Tuning a nanobody against a YacL family protein

The target is a YacL family protein from Pontibacterium, possibly a single domain of it: MEYEFSQDFTGPEARFSMGHEALGYWLTQEVGDRADKIASLFKALNDLTQGTAWDFVLDGFEYDLLLSRNDATVKAHSLNAGDEADLEEDMDFYDAESSARCGLEDFASLLKDWAEFVGYAG

The starting binder is a nanobody, numbered sequentially along its chain: EVQLLESGGGLVQPGGSLRLSCAASGRTFDDYAVGWFRQAPGKGREFVATITQRGRFIYYGDSVKGRFTISRDNSKNTAYLQMNSLRAEDTAVYYCAAGEDGSVRNVDETTWAYWGQGTQVTVSS

Predicted complex (target, then binder):
């Protein structure tokens, strides 16, 4: 999983390559530099790692985040607007921009890197 | 921070219905998931239901599944618990709780940052 962070006057941005673009969009749009969000995500990761929680869901504006003990998934809300029939036509382009999945350890590393980039003090 | 106020409790006969409300004041209600908990006299606090920030994920305790429905209206900063087919064992003080970032299956009360003062529900003939 490859990613790059940048800063402009509109705020911090995360860009991903090759199949993980939705993580970048979610991280940029729904997490940003908000300390409360970052702290809650670190707490969720700790609870999952220590076995005190089975899963964690974050119901965002445009994306859902789903964490399990094994992986992290981001899904755009537009994927859940249709029924199963929509799976027949779209192959790869909208999958990468509409959803992304990585291992929980990779997600934890991403969050740590993002928190450092945005200056999170926790 | 957010402040929560429950209402809609009261006395009802078995088989009856009540609708509880959890009104929020303060900052951005739609940043918070809402949970309902209840505590009967002499017992610990029991998980009832959870709804995420936009209502996309909902979870119920086993004892209330099929009888209770949680919902929210973010334009009114309010969450609701519709309680149908009430039984004597539903008698309790009902509390709403809010978490800053949604957790649907976190039934542990220590993970919820904000709590209301409670509203009494009594099911009695």
């Amino acid at each position: 999983m490859e990613y790059e962070f940048s800063q402009d006057f509109t705020g911090p941005e995360a860009r991903f390559s090759m199949g993980h673009e939705a993580l970048g969009y979610w991280l940029t749009q729904e997490v940003g530099d908000r300390a409360d969000k970052i702290a809650s995500l670190f707490k969720a990761l700790n609870d999952l790692t220590q076995g005190t929680a089975w899963d964690f869901v974050l119901d965002g504006f445009e994306y859902d985040l789903l964490l399990s003990r094994n992986d992290a998934t981001v899904k755009a809300h537009s994927l859940n607007a249709g029924d199963e029939a929509d799976l027949e036509e779209d192959m790869d382009f909208y999958d990468a921009e509409s959803s992304a999945r990585c291992g929980l350890e990779d997600f934890a590393s991403l969050l740590k890197d993002w928190a450092e980039f945005v200056g999170y003090a926790g | 921070e957010v402040q929560l106020l429950e209402s809609g409790g009261g006395l009802v006969q078995p088989g009856g219905s009540l609708r509880l409300s959890c009104a929020a004041s303060g900052r951005t209600f739609d940043d918070y998931a809402v949970g309902w908990f209840r505590q009967a006299p002499g017992k610990g606090r029991e998980f009832v239901a959870t709804i995420t920030q936009r209502g996309r994920f909902i979870y119920y305790g086993d004892s209330v599944k099929g009888r209770f429905t949680i919902s929210r209206d973010n334009s009114k900063n309010t969450a609701y618990l519709q309680m149908n087919s009430l039984r004597a064992e539903d008698t309790a003080v009902y509390y709403c709780a809010a978490g800053e970032d949604g957790s649907v299956r976190n039934v542990d009360e220590t993970t919820w940052a904000y709590w209301g003062q409670g509203t009494q529900v009594t099911v009695s003939s």

All structures and binding effects described here are computed, and none has been measured.

Q: How does the nanobody respond to R56K in CDR2 together with T111I in CDR3?

A: Predicted binding is weaker, so the starting design remains the parent. The binder's Arg56 forms a salt bridge with target Asp64 and hydrogen-bonds to target His77 and, through its backbone, Asp59. Binder Thr111 only grazes the target. Lysine keeps the charge but lacks arginine's broad hydrogen-bonding tip, which may matter here. However, the mutant has no reliable pose, and the two replacements cannot be separated.

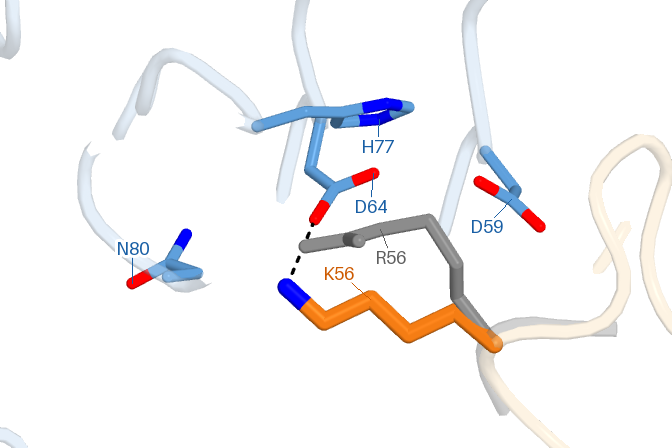
R56K beside target Asp59, Asp64, His77 and Asn80, with the old side chain gray, the new one orange and target residues blue. In every panel, a dashed line is a polar contact in that particular model; the discussion ignores those that don't recur across predictions.

Q: What does R54K do in CDR2?

A: This mutant scores below the parent and is dropped. Binder Arg54 lies against target Asp59, Gly60 and Phe61, where a strand runs into a loop, and its backbone hydrogen-bonds to Asp59. With lysine the complex cannot be modelled confidently, so keeping the positive charge is evidently not enough.

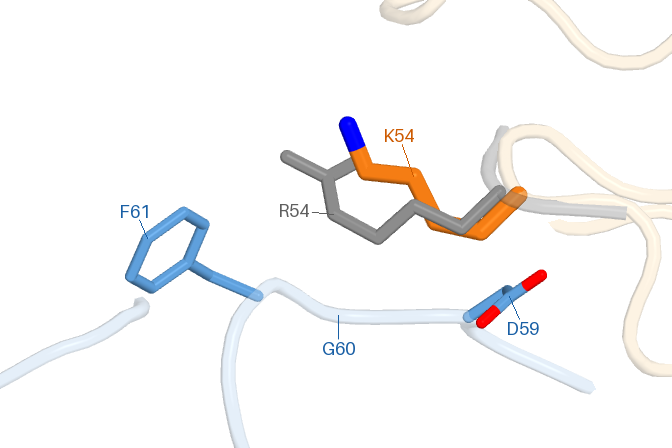
R54K with target Asp59, Gly60 and Phe61.

Q: What about D30I in CDR1 with R105H in CDR3?

A: The calculation sees little difference, and the parent stays. Binder position 30 has no lasting target contact with either side chain. Binder Arg105 forms a salt bridge with Asp55 in a target loop, and histidine substitutes a hydrogen bond, suggesting that the full charge is dispensable.

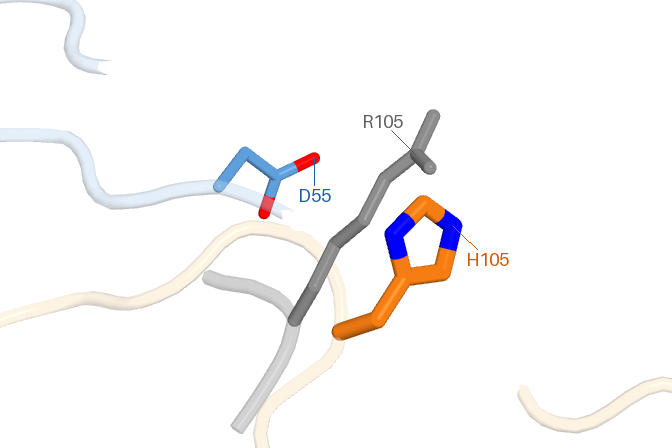
R105H with target Asp55.

Q: How does R54L fare alongside S103F in CDR3?

A: It scores about level with the parent and is not kept. Binder Leu54 reproduces arginine's backbone hydrogen bond and its packing on target Asp59, Gly60 and Phe61, so these contacts need no charge. Binder Ser103 only brushes the target, whereas Phe103 packs against target Val57 and pairs with it backbone to backbone, for no net gain.

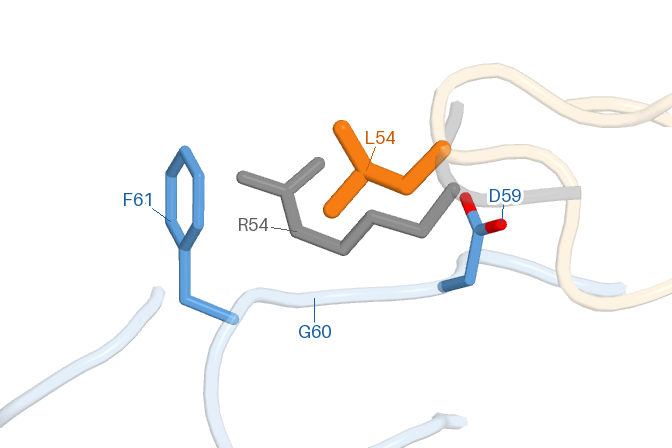
R54L with target Asp59, Gly60 and Phe61.

Q: What happens when R54K is combined with D30S?

A: The pair is disfavored by the calculation and set aside. No dependable pose emerges. Binder Asp30 has no steady contact to lose, and R54K alone behaves the same way, so the lysine is the likely cause.

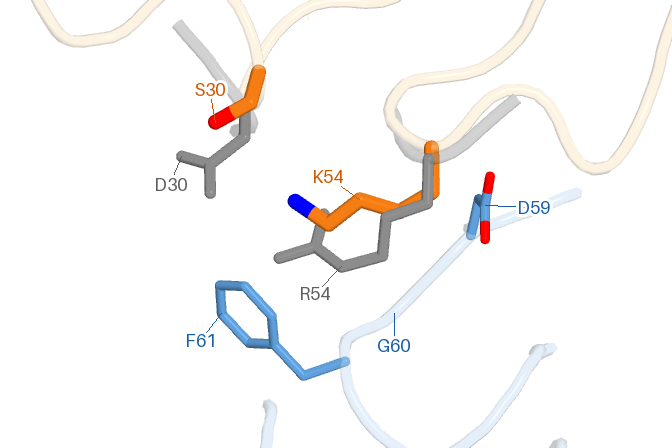
R54K, from the mutant also carrying D30S, with target Asp59, Gly60 and Phe61.

Q: What is the effect of E100Y in CDR3?

A: The mutant is predicted to bind more tightly and becomes the parent. Binder Glu100 sits close to Asp36 on a target helix, putting like charges together. Tyrosine hydrogen-bonds to target Arg34 and Asp36 and packs against Asp36, Lys37, Ser40 and Leu58. Both relief of the repulsion and the new contacts plausibly contribute. The pose also shifts, bringing binder Gln53 onto target Asp59 and breaking the hydrogen bond from binder Arg56 to target His77.

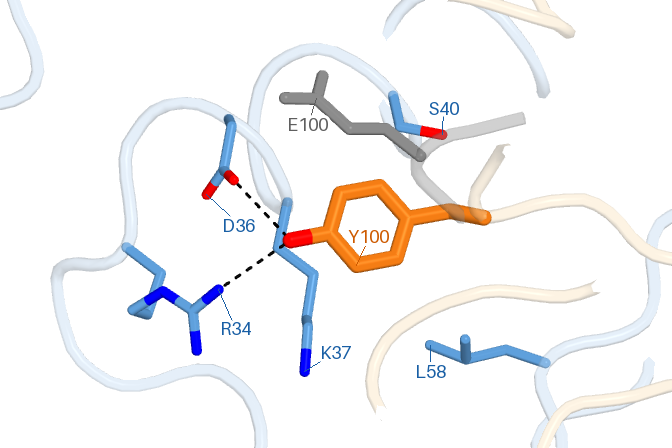
E100Y with target Arg34, Asp36, Lys37, Ser40 and Leu58.

Q: How do R54P and Y100H perform together?

A: Predicted binding is much weaker, with no trustworthy pose, and both are discarded. Proline has no backbone NH, so it cannot donate binder Arg54's backbone hydrogen bond to target Asp59. Histidine may also cover the target helix less well than binder Tyr100. Either could contribute.

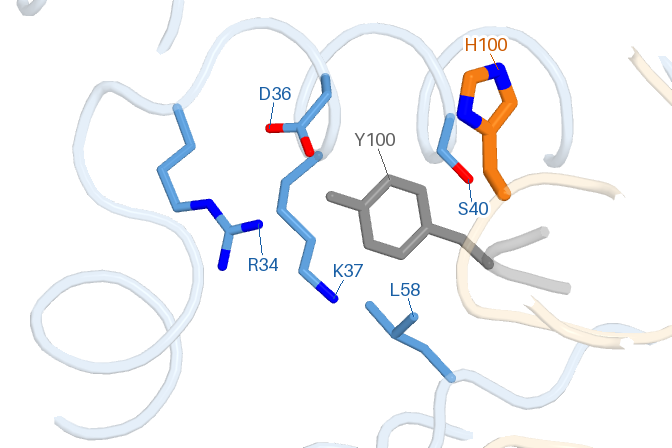
Y100H with target Arg34, Asp36, Lys37, Ser40 and Leu58.

Q: What does R54Q do alone?

A: Predicted binding is essentially unchanged, and the parent stands. Binder Gln54 keeps the backbone hydrogen bond and packing at target Asp59 but gives up Gly60 and Phe61, while binder Arg56 regains target His77. The backbone at position 54 appears more important than the arginine side chain.

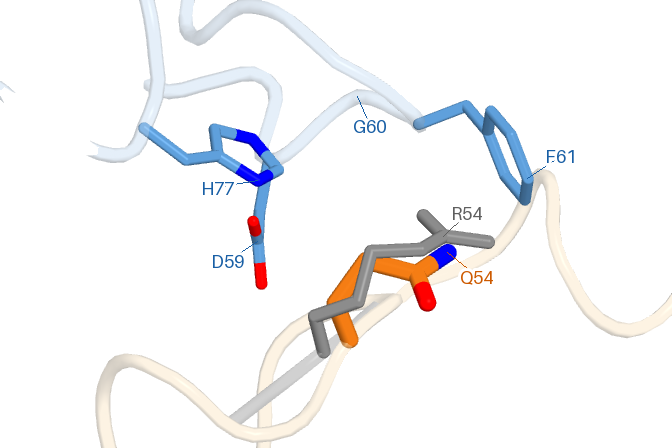
R54Q with target Asp59, Gly60, Phe61 and His77.

Q: What comes of D101F and A113D, both in CDR3?

A: This mutant scores above the parent, and both replacements carry forward. Binder Asp101 rests on target Phe56 and hydrogen-bonds to the backbone of Val57. Phenylalanine instead packs among target Ser40, Leu41, Ala44, Phe56 and Leu58, a largely hydrophobic patch between helix and strand that suits an aromatic ring. Binder Asp113 merely skims target Ser40, where alanine had no steady contact. Phe101 is therefore the likelier source of the gain, though it is not tested alone.

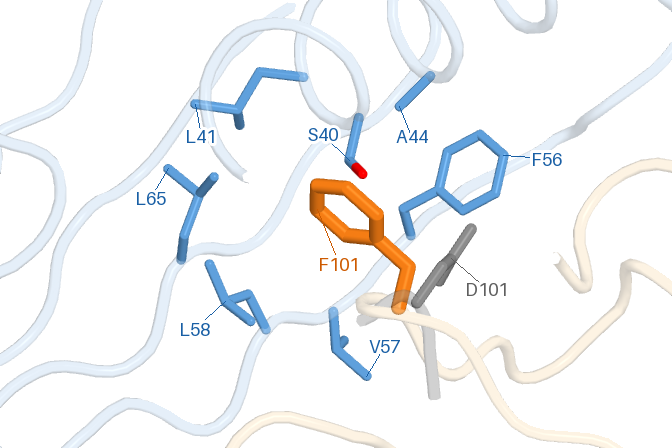
D101F with target Ser40, Leu41, Ala44, Phe56, Val57 and Leu58.

Q: How does the new parent take Y100S?

A: The two score about the same, so tyrosine is retained. In this parent, binder Tyr100 hydrogen-bonds to target Asp36 and packs on Asp36 and Ser40, while serine hardly reaches the surface. With binder Phe101 present, the tyrosine ring seems dispensable, which suggests that removing the negative charge explains part of the E100Y gain.

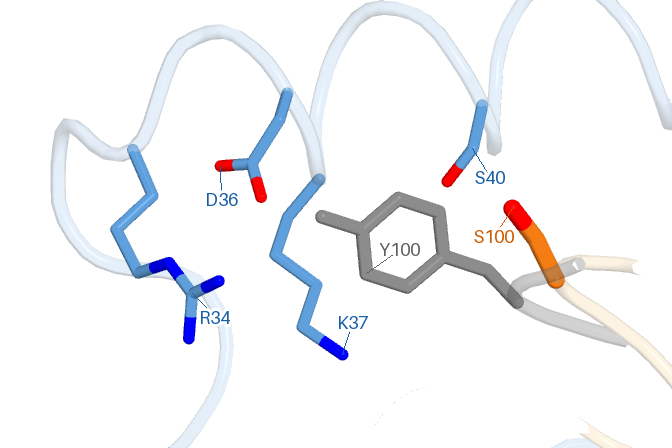
Y100S with target Arg34, Asp36, Lys37 and Ser40.

Q: What about T52S with R54K, both in CDR2?

A: The mutant is predicted to bind more weakly and is left behind. Binder Ser52 keeps threonine's hydrogen bond and packing at target Asp59. Binder Lys54 holds on to target Asp59 and Phe61 but loses Gly60, and binder Arg56 stops packing on target Asp64. Lysine is again the suspect, but the contacts do not explain why, since glutamine gives up more without penalty.

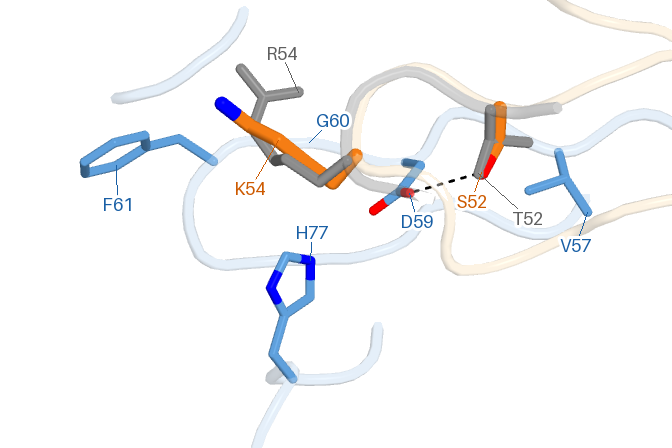
R54K and T52S with target Val57, Asp59, Gly60, Phe61 and His77.

Q: What happens with Q53P in CDR2 and F101E?

A: The calculation disfavors the combination, and the parent is unchanged. Binder Gln53 packs on target Asp59 and hydrogen-bonds to its backbone, whereas proline makes only glancing contact. Binder Glu101 abandons phenylalanine's hydrophobic patch, gaining a salt bridge with target Lys37 but also approaching the like-charged Asp36. The salt bridge apparently cannot offset these costs.

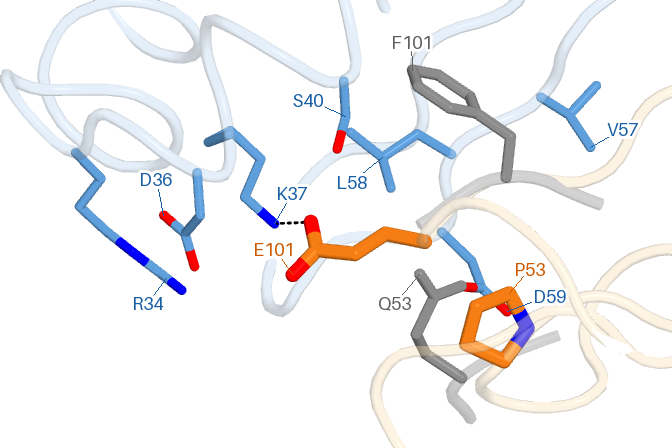
F101E and Q53P with target Asp36, Lys37, Ser40, Leu58 and Asp59.

Q: And if F101E is paired with Q53R?

A: This one scores far below the parent and is also dropped. Binder Glu101 now scarcely meets target Ser40 and Phe56. Binder Arg53 keeps the hydrogen bond to the backbone of target Asp59 but brings its positive charge near target Lys37. Lost hydrophobic packing and added repulsion probably compound each other.

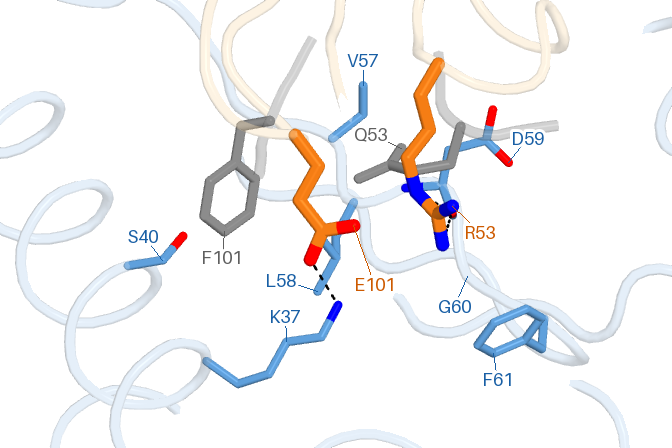
F101E and Q53R with target Lys37, Ser40, Val57, Leu58 and Asp59.

Q: What is the result of R54N with R105L?

A: Predicted binding hardly moves, and neither is adopted. Binder Asn54 preserves the backbone hydrogen bond to target Asp59 and adds side-chain bonds to Asp59 and the backbone of Gly60, while losing Phe61. Binder Leu105 packs on target Trp54 as arginine does, but without the Asp55 salt bridge, which again looks optional.

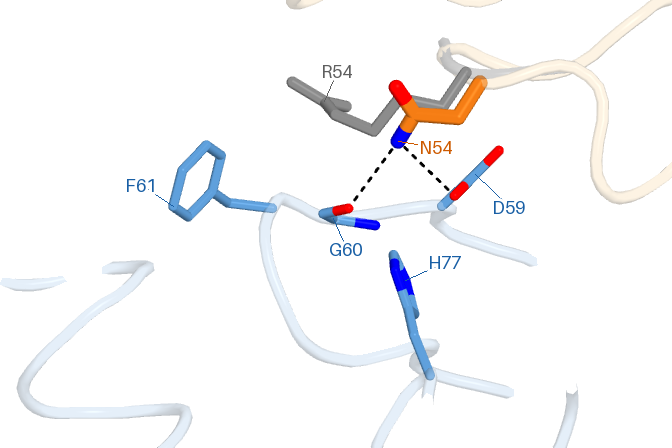
R54N with target Asp59, Gly60, Phe61 and His77.

Q: How does T52S fare with G99L in CDR3?

A: Predicted binding is stronger, and this mutant takes over as parent. Binder Ser52 engages target Asp59 just as threonine does, and binder position 99 has no steady target contact before or after. Elsewhere, binder Phe57 gains packing on target Asp59, binder Phe101 reaches target Lys37, and binder Ser103 hydrogen-bonds to the backbone of target Val57, while some other contacts fade. Leucine might restrict CDR3's flexibility, but the contacts do not establish which replacement helps.

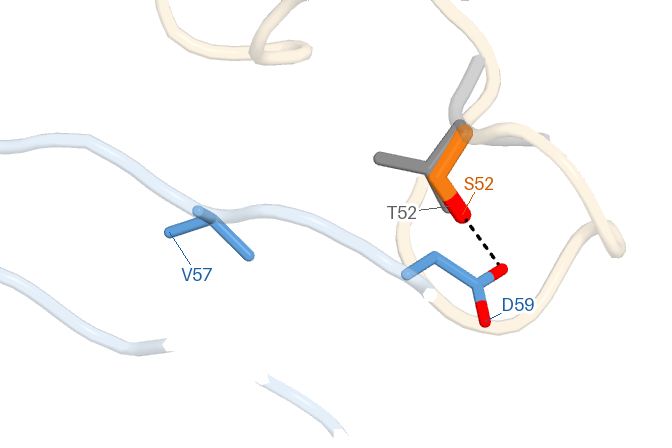
T52S with target Val57 and Asp59.

Q: What do F57L in CDR2 and Y100G do?

A: They are strongly disfavored by the calculation and are not kept. The mutant cannot be placed with confidence. Binder Phe57 lies across target strand residues Val57, Asp59 and Asp64, which leucine may cover poorly. Glycine removes binder Tyr100's contacts with target Arg34, Asp36 and Lys37 and could loosen the loop. Serine was tolerated there in the previous parent, so losing the tyrosine ring may not be the whole explanation.

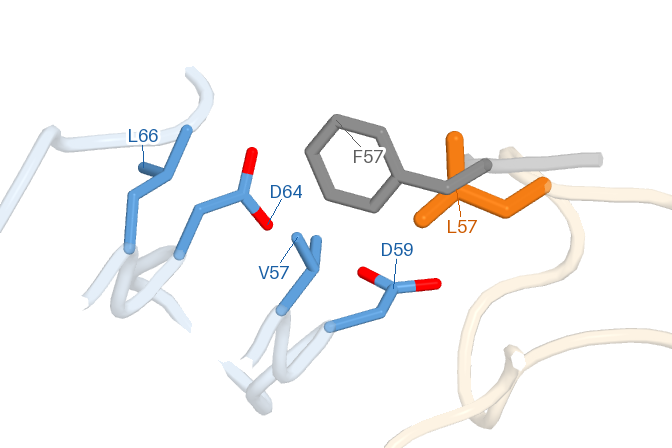
F57L with target Val57, Asp59, Asp64 and Leu66.

Q: How about Q53P with Y100D?

A: The mutant is predicted to bind far more weakly, so the parent stays. No reliable pose is found. Aspartate at binder position 100 would restore a negative charge near target Asp36, and proline may disturb CDR2 where binder Gln53 packs on target Asp59. Their shares of the loss are unknown.

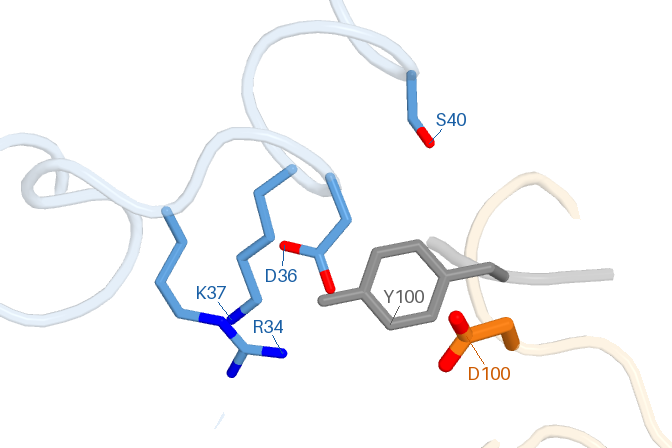
Y100D with target Arg34, Asp36, Lys37 and Ser40.

Q: What follows from R56N with F101T?

A: The pair scores well below the parent, by a large margin, and is discarded. Its pose is uncertain too. Asparagine cannot make binder Arg56's salt bridges with target Asp59 and Asp64, and threonine is probably too small to replace binder Phe101 against target Lys37, Ser40, Leu41 and Leu58. Neither effect is isolated.

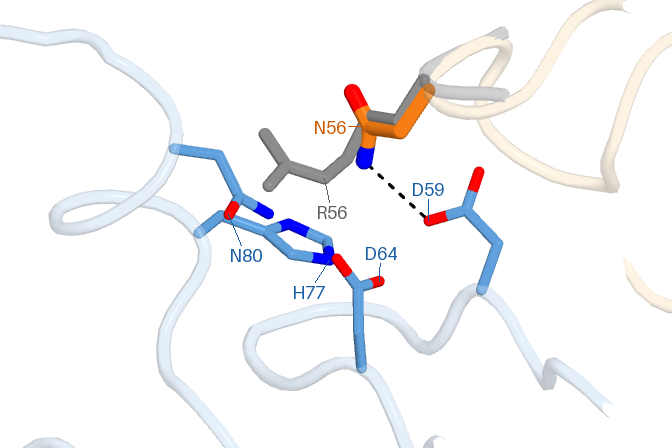
R56N with target Asp59, Asp64, His77 and Asn80.

The best design overall carries T52S, G99L, E100Y, D101F and A113D. It scores far above the start, with a moderately confident predicted interface: EVQLLESGGGLVQPGGSLRLSCAASGRTFDDYAVGWFRQAPGKGREFVATISQRGRFIYYGDSVKGRFTISRDNSKNTAYLQMNSLRAEDTAVYYCAALYFGSVRNVDETTWDYWGQGTQVTVSS

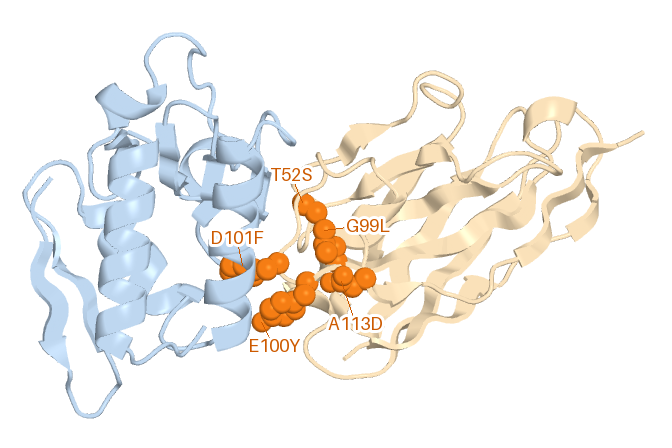
The final complex, with the target pale blue, the binder pale orange and side chains that differ from the start as orange spheres.

The predictions favor a binder that wraps CDR2 around target Asp59, with a small hydroxyl side chain at binder position 52 and backbone hydrogen bonds from positions 54 to 56. They favor keeping binder Gln53, Arg56 and Phe57, with the arginine facing target Asp59 and Asp64, although these three are only ever changed alongside other residues. Binder position 54 accepts arginine or glutamine, and leucine or asparagine in paired mutants, but every mutant with lysine or proline there scores lower.

In CDR3, the calculation prefers a large hydrophobic side chain at binder position 101, against target Leu41 and Leu58, and an uncharged one at 100, where tyrosine fits and serine can suffice. The salt bridge from binder position 105 appears optional. The replacements to avoid, on these predictions, are acidic side chains at 100 or 101 near target Asp36, a positive charge at 53 near target Lys37, and prolines at 53 or 54.